# Mutating a minibinder against a suppressor of fused domain protein

The target was a suppressor of fused domain protein from Myxococcaceae. Its binding site comprised a strand available for backbone pairing, a neighbouring helix and nearby loops.

Target sequence: MHMNISTHLESILGSIERGCSASGAPTGVQGCRFRDQPDTSATTYATLGLSHHVLRLKGAREVRQELLLSVQASQARDELAGTLFEVATRMLQDHRALLRGEVVHLGGPILHGTEATALYASSPVLFPESLATFSSTTPPTVFVWLFPVLPSEVRFIVAHGWSAFEGLLERNAPDLLDLHRAPIV

Starting minibinder, 93 residues: MSKEEKKEAIKKLKKFFKKYAKGRPGIQLLIFVDREGDELELAFIHPDSIEKAIEAMKATFKFFEEKGIPVEVLDALAYRGRGYVIEVTIRLK

Co-folded model of the target and the binder:
Amino acid sequence: MHMNISTHLESILGSIERGCSASGAPTGVQGCRFRDQPDTSATTYATLGLSHHVLRLKGAREVRQELLLSVQASQARDELAGTLFEVATRMLQDHRALLRGEVVHLGGPILHGTEATALYASSPVLFPESLATFSSTTPPTVFVWLFPVLPSEVRFIVAHGWSAFEGLLERNAPDLLDLHRAPIV
Amino acid sequence: MSKEEKKEAIKKLKKFFKKYAKGRPGIQLLIFVDREGDELELAFIHPDSIEKAIEAMKATFKFFEEKGIPVEVLDALAYRGRGYVIEVTIRLK
Repeated sequence: MHMNISTHLESILGSIERGCSASGAPTGVQGCRFRDQPDTSATTYATLGLSHHVLRLKGAREVRQELLLSVQASQARDELAGTLFEVATRMLQDHRALLRGEVVHLGGPILHGTEATALYASSPVLFPESLATFSSTTPPTVFVWLFPVLPSEVRFIVAHGWSAFEGLLERNAPDLLDLHRAPIV
Repeated sequence: MSKEEKKEAIKKLKKFFKKYAKGRPGIQLLIFVDREGDELELAFIHPDSIEKAIEAMKATFKFFEEKGIPVEVLDALAYRGRGYVIEVTIRLK
């Protein structure tokens, strides 16, 4: 049985609705789109093949990663896959892994007419636990779930740390799939 | 077209656009392909210029015509994302 990253994703997220390639994507990096994930109201975009690259963690440790971005289906715009390719491109400039709690600045709104200008790097907490790690690569591949955050939230994270921010997320339970959500701070 | 001919058409499109994008900074094409390989969603993106996204779209349809790749346009959508985007859905006939 051939075990690969796309089979891992499909076993958990269902069939890939559409595969995606980009003219400017880094070598070997493709994408895909899943309908009804993490729930029936949402669309999820994922990278495929970023995990072909070994990335540096703290202290000389290494990991492979793939990226996920989820939005309410009614707000999905397929240009968002391009945003994942852009993040992947930045990561590959210095082959550095994204850490939980890091903020990726987009240089403007994620989509015109929305307020979020950054993505927060998280474990895929809205998905089954088995999604988080694909162990058939060496080093293992971890999935990083990126969700949009607003400028006031970014300032909070800088001032108080990501752990405090996640505490606010737990208490407020905002709809992280809603691109028009209000900030929680 | 046969399934294999559709796959070949997609490869030709990717090769064409890679060449087209040389010397045209900022232009990008995202190609979404359904599971059967029959429908493509083409997202032409330019960060600053709707006109450059339109030019890329026109060049791509000219390429389909010149290569004898029969396509049917099913839908089109223009919007502002982080850049200017024109999405065109086509069926490979």

The binder's first strand paired through the backbones of Leu29, Ile31 and Val33 with target Ser23, Ser21 and Gly19. Its second strand offered Glu39 and Glu41 to target Arg18, while binder residues 79 to 82 met the target's helix around Glu79 and its loop from Leu106 to His112.

All structures and changes in binding described here were computed, and none was confirmed by experiment. Each mutation was made on the best sequence so far, called the working design.

## Design 1: L29K

In predicted binding, L29K fell far short of the working design. Binder Leu29 had hydrogen-bonded through its backbone to target Ser23, whereas the variant could not be placed reliably. Lysine retains those backbone groups, so its charge may instead have disturbed the packing that positioned the strand.

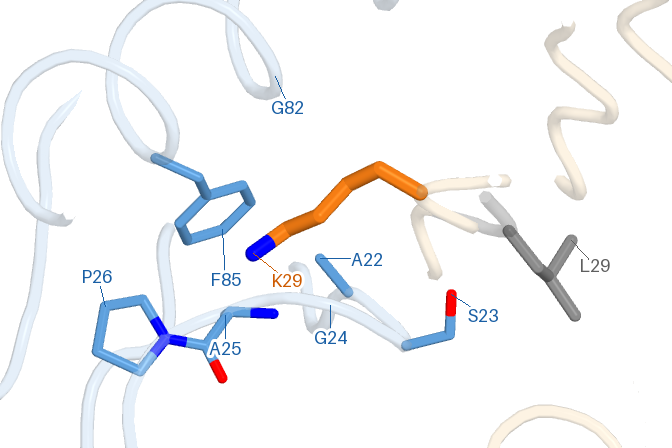
L29K laid onto the earlier pose near target Ala22, Ser23 and Phe85, with the old side chain gray, the new one orange and target residues blue. In every panel, a dashed line is a polar contact in that particular model; the text follows the consensus of the predictions, so the two can differ.

## Design 2: E87F

Under E87F, the modelled interaction was strongly disfavoured. Glu87, on the binder's fourth strand, had hydrogen-bonded to the backbone of target Asp78 despite their like charges. Phenylalanine left no dependable pose, suggesting that lost polarity or added bulk outweighed any relief from repulsion.

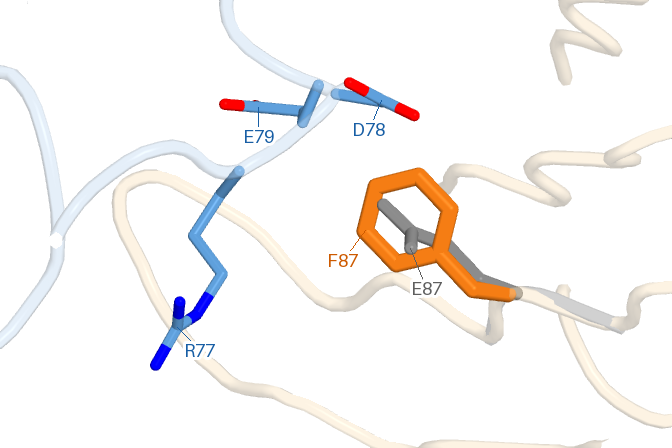
E87F laid onto the earlier pose beside target Arg77, Asp78 and Glu79.

## Design 3: R35H

The R35H variant was expected to bind much more weakly than the working design. Arg35 had reached from a binder loop to form a salt bridge with target Glu10, but with histidine the binder's placement was uncertain. Shorter and mostly neutral, histidine probably could not maintain that bridge.

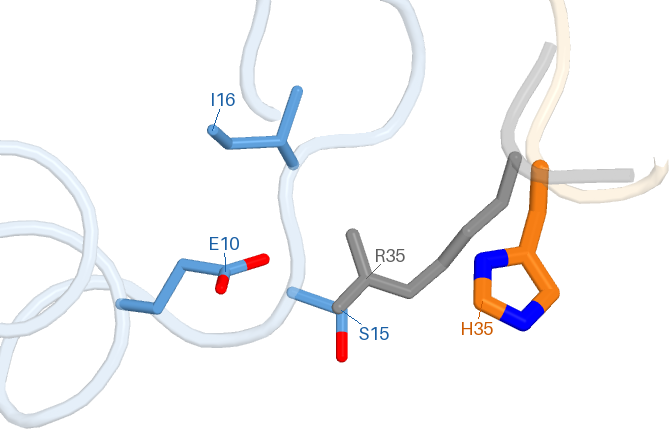
R35H on the earlier pose, with target Glu10, Ser15 and Ile16.

## Design 4: I31N

The prediction for I31N was a large setback. Binder Ile31 had paired with the backbone of target Ser21, and asparagine yielded no convincing complex. Replacing a hydrophobic side chain with a polar one may have destabilised the pairing strand.

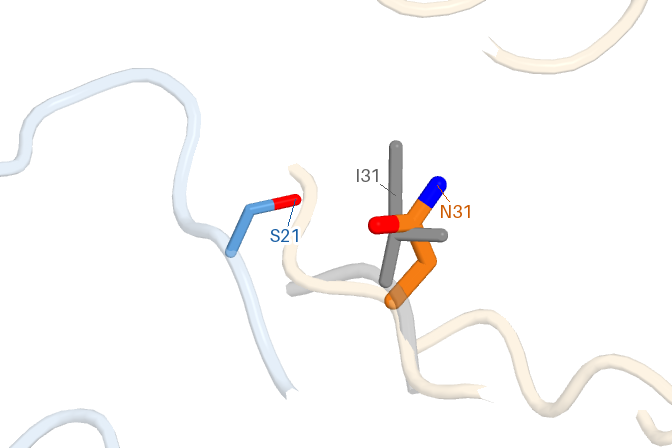
I31N on the earlier pose, opposite target Ser21.

## Design 5: K93R

The takeaway for K93R was that predicted binding improved. Neither lysine nor arginine at the binder's C-terminus made lasting contact with the target, so the contacts did not explain the gain. This variant became the working design.

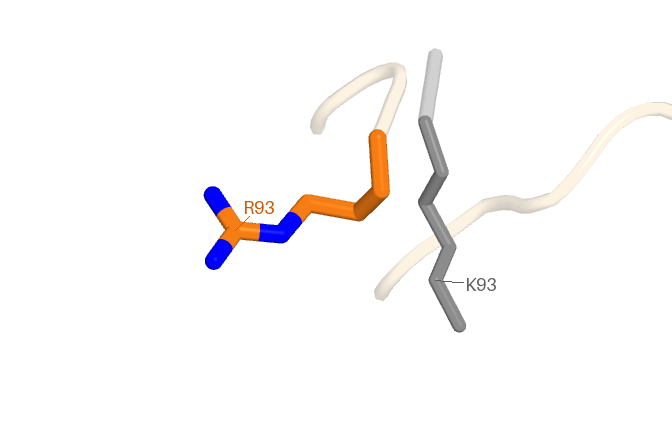
K93R, with no target residue near enough to draw.

## Design 6: D38S

With D38S, the binder was predicted to grip the target better. Neither side chain at this binder loop position engaged the target consistently, but nearby binder Arg35 gained a hydrogen bond to the backbone of target Ile16. Serine may have let the loop settle more favourably. The working design now carried K93R+D38S.

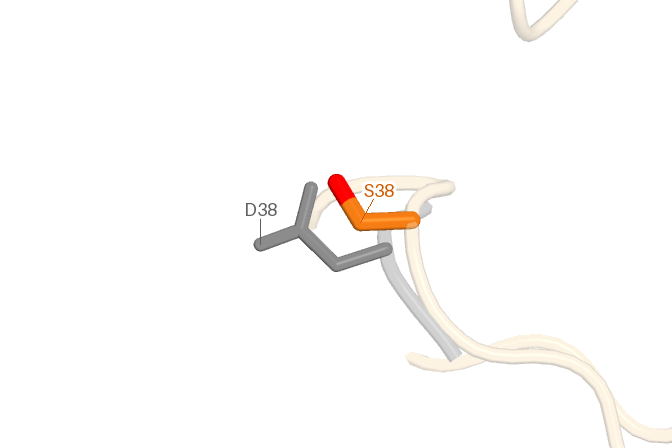
D38S, with no target residue within drawing range.

## Design 7: I31H

The I31H variant greatly underperformed the working design in computed binding. Where binder Ile31 had paired with target Ser21, histidine gave no trustworthy arrangement. Like asparagine, it is more polar than isoleucine and may have supported the strand poorly.

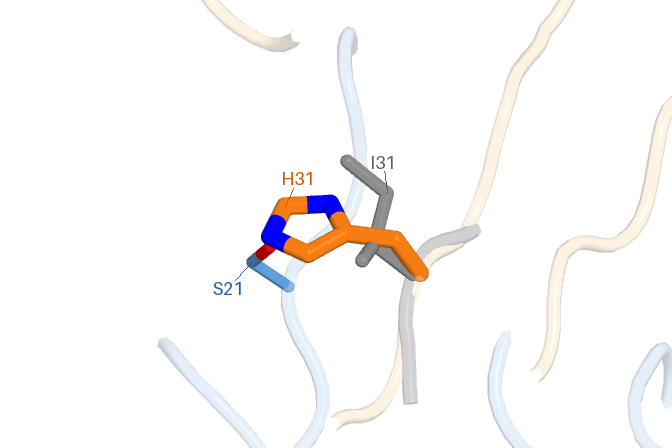
I31H laid onto the earlier pose beside target Ser21.

## Design 8: Q28S

Under Q28S, interaction with the target was predicted to be disfavoured. Gln28, on the binder's first strand, had grazed target Ser23 and Gly24, while serine brushed only Ser23. Shorter reach may have mattered, although such faint contacts explained little.

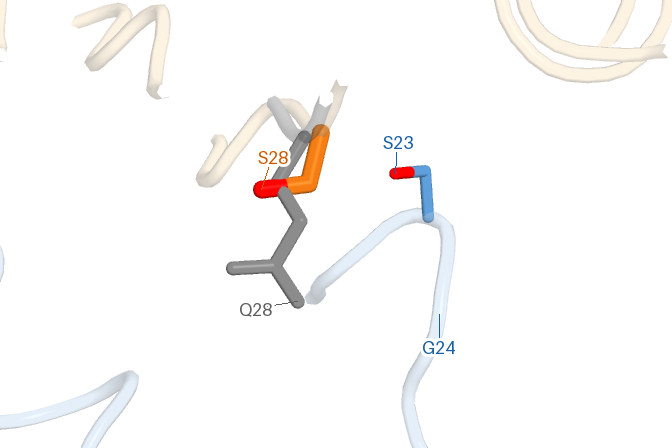
Q28S near target Ser23 and Gly24.

## Design 9: R80Q

Weaker binding than the working design's was expected for R80Q. On the binder's third strand, glutamine kept arginine's backbone pairing and packing with target His112. However, neighbouring binder Gly81 lost its own backbone hydrogen bond to His112, suggesting that the cost arose in the adjoining loop.

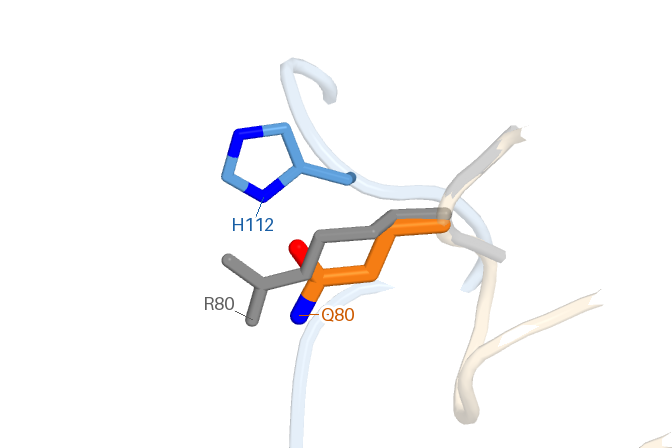
R80Q beside target His112.

## Design 10: R82K

R82K amounted to a large predicted setback. In the binder loop, Arg82 had formed a salt bridge with target Glu86, packed against Leu106 and Ile110, and hydrogen-bonded through its backbone to Glu79. Lysine kept the bridge and packing, and added hydrogen bonds to target Thr83 and the Ile110 backbone. Yet the Glu79 bond disappeared, as did the bond from binder Arg35 to target Ile16. Conserving charge was not enough, perhaps because arginine's longer, flat-ended side chain seated the binder differently.

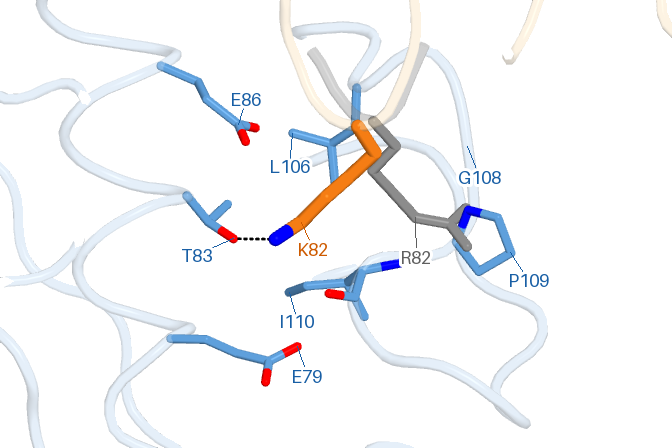
R82K, with the old binder laid onto the new pose, near target Glu79, Thr83, Glu86, Leu106 and Ile110.

## Design 11: I31T

For I31T, the finding was that modelled binding deteriorated sharply. The pairing of binder Ile31 with target Ser21 gave way to an uncertain placement. Threonine is β-branched like isoleucine and suits strands, so this result, alongside asparagine and histidine, pointed to a need for hydrophobic bulk.

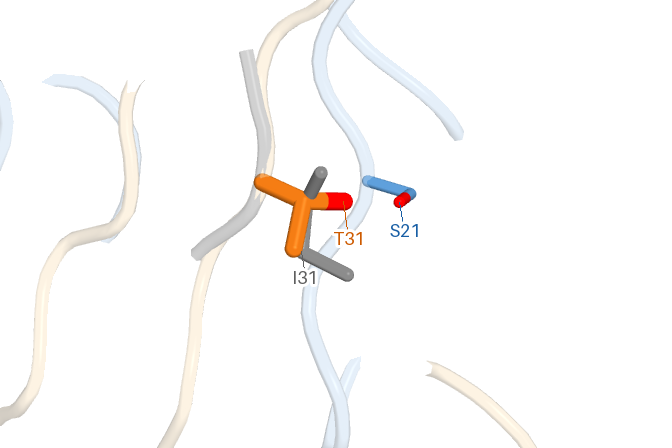
I31T on the earlier pose, with target Ser21.

## Design 12: Q28H

With Q28H, the binder's computed grip was far worse. Binder Gln28 had only skimmed target Ser23 and Gly24, yet histidine left no reliable complex. Since both a small side chain and a ring fared worse, glutamine's flexible length may have suited the position, though the contacts did not show why.

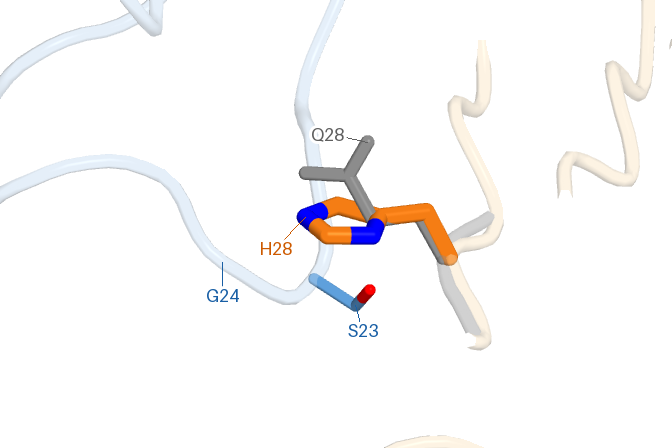
Q28H on the earlier pose, near target Ser23 and Gly24.

## Design 13: L30F

The predicted binding of L30F roughly paralleled that of the working design. Leu30, on the binder's first strand, had rested against target Ala22, Gly82 and Phe85, and phenylalanine also reached Glu79 and Ala81. Meanwhile, binder Phe32 lost contact with target Ala81, and binder Arg35 lost its bond to target Ile16. Gains and losses apparently cancelled, and leucine was retained.

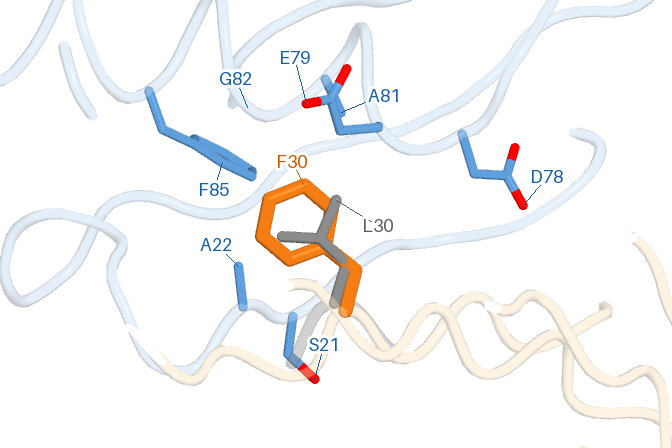
L30F among target Ala22, Glu79, Ala81, Gly82 and Phe85.

## Design 14: D34I

Under D34I, the computed interaction was heavily disfavoured. Binder Asp34 had lain against target Arg18, but the isoleucine variant found no well-defined position. A small acidic residue probably suited both this loop and the nearby positive charge better than a branched hydrocarbon did.

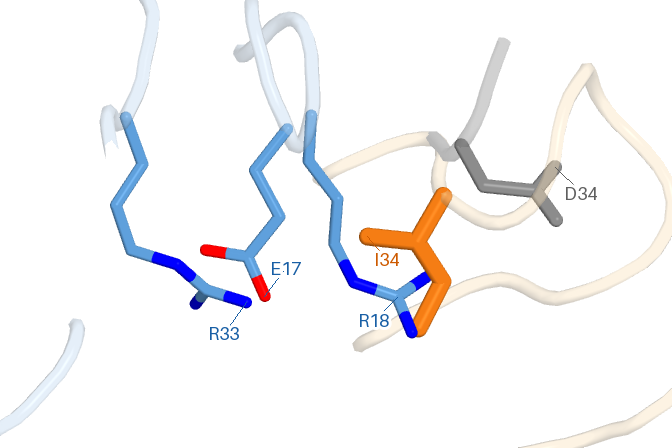
D34I on the earlier pose, with target Glu17, Arg18 and Arg33.

## Design 15: L40R

The L40R variant was expected to show far weaker binding than the working design. Leu40, on the binder's second strand, had made only glancing contact with target Arg18, and arginine gave no credible pose. Repulsion from Arg18 or disrupted packing within the binder could have been responsible.

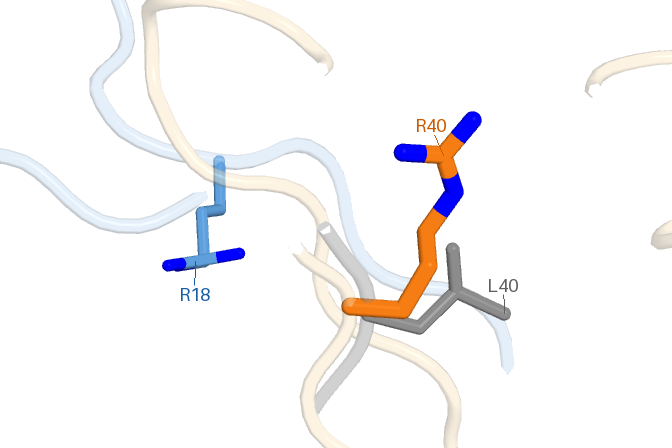
L40R laid onto the earlier pose near target Arg18.

## Design 16: Y79F

The modelled result for Y79F was a large setback. Tyr79, on the binder's third strand, had packed against target Arg77 and Glu79 and hydrogen-bonded to the backbones of Asp78 and Glu79. Phenylalanine kept only the Arg77 contact. Although binder Leu30 gained packing against target Glu79, binder Val85 lost it, and binder Arg80 and Glu87 lost hydrogen bonds to target His112 and Asp78, respectively. The tyrosine hydroxyl therefore appeared to anchor the surrounding interface.

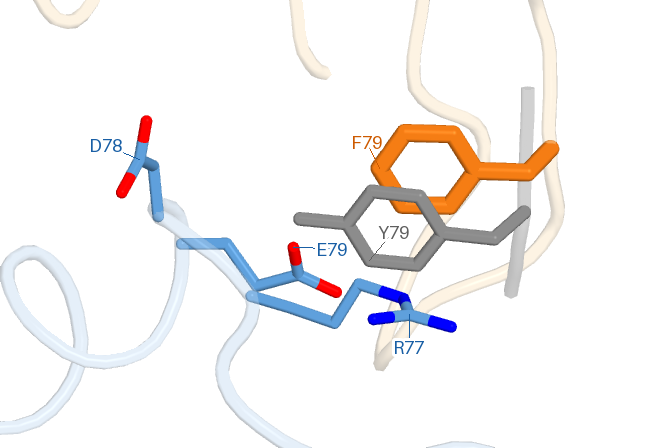
Y79F beside target Arg77, Asp78 and Glu79.

## The resulting design

The best design overall was K93R+D38S, predicted to bind far better than the starting minibinder.

Final sequence: MSKEEKKEAIKKLKKFFKKYAKGRPGIQLLIFVDREGSELELAFIHPDSIEKAIEAMKATFKFFEEKGIPVEVLDALAYRGRGYVIEVTIRLR

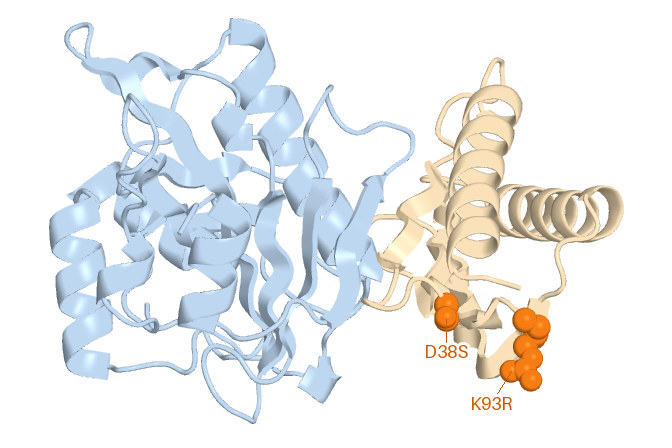
The final complex, with the target pale blue, the binder pale orange and the K93R+D38S side chains as orange spheres.

The predictions favoured a binder strand paired with target Gly19 to Ser23, with hydrophobic side chains at binder positions 29 and 31 even though their contacts ran through the backbone. Binder position 30 accepted leucine or phenylalanine against the target helix. Around target Arg18, the modelled interface used binder Phe32, Asp34, Glu39 and Glu41, of which only Asp34 was varied.

They also favoured binder Arg35 facing target Glu10, the binder's Tyr79 hydroxyl and Glu87 at the backbone around target Asp78, and binder Arg80 and Arg82 beside target His112 and Glu86. Glutamine was preferred at binder position 28, as were Ser38 and Arg93 away from direct contact. The changes to avoid, by these predictions, were polar or charged replacements for binder Leu29, Ile31 and Leu40, hydrophobic replacements for Asp34 and Glu87, and seemingly conservative swaps that removed the hydroxyl of Tyr79 or the guanidinium group of Arg82.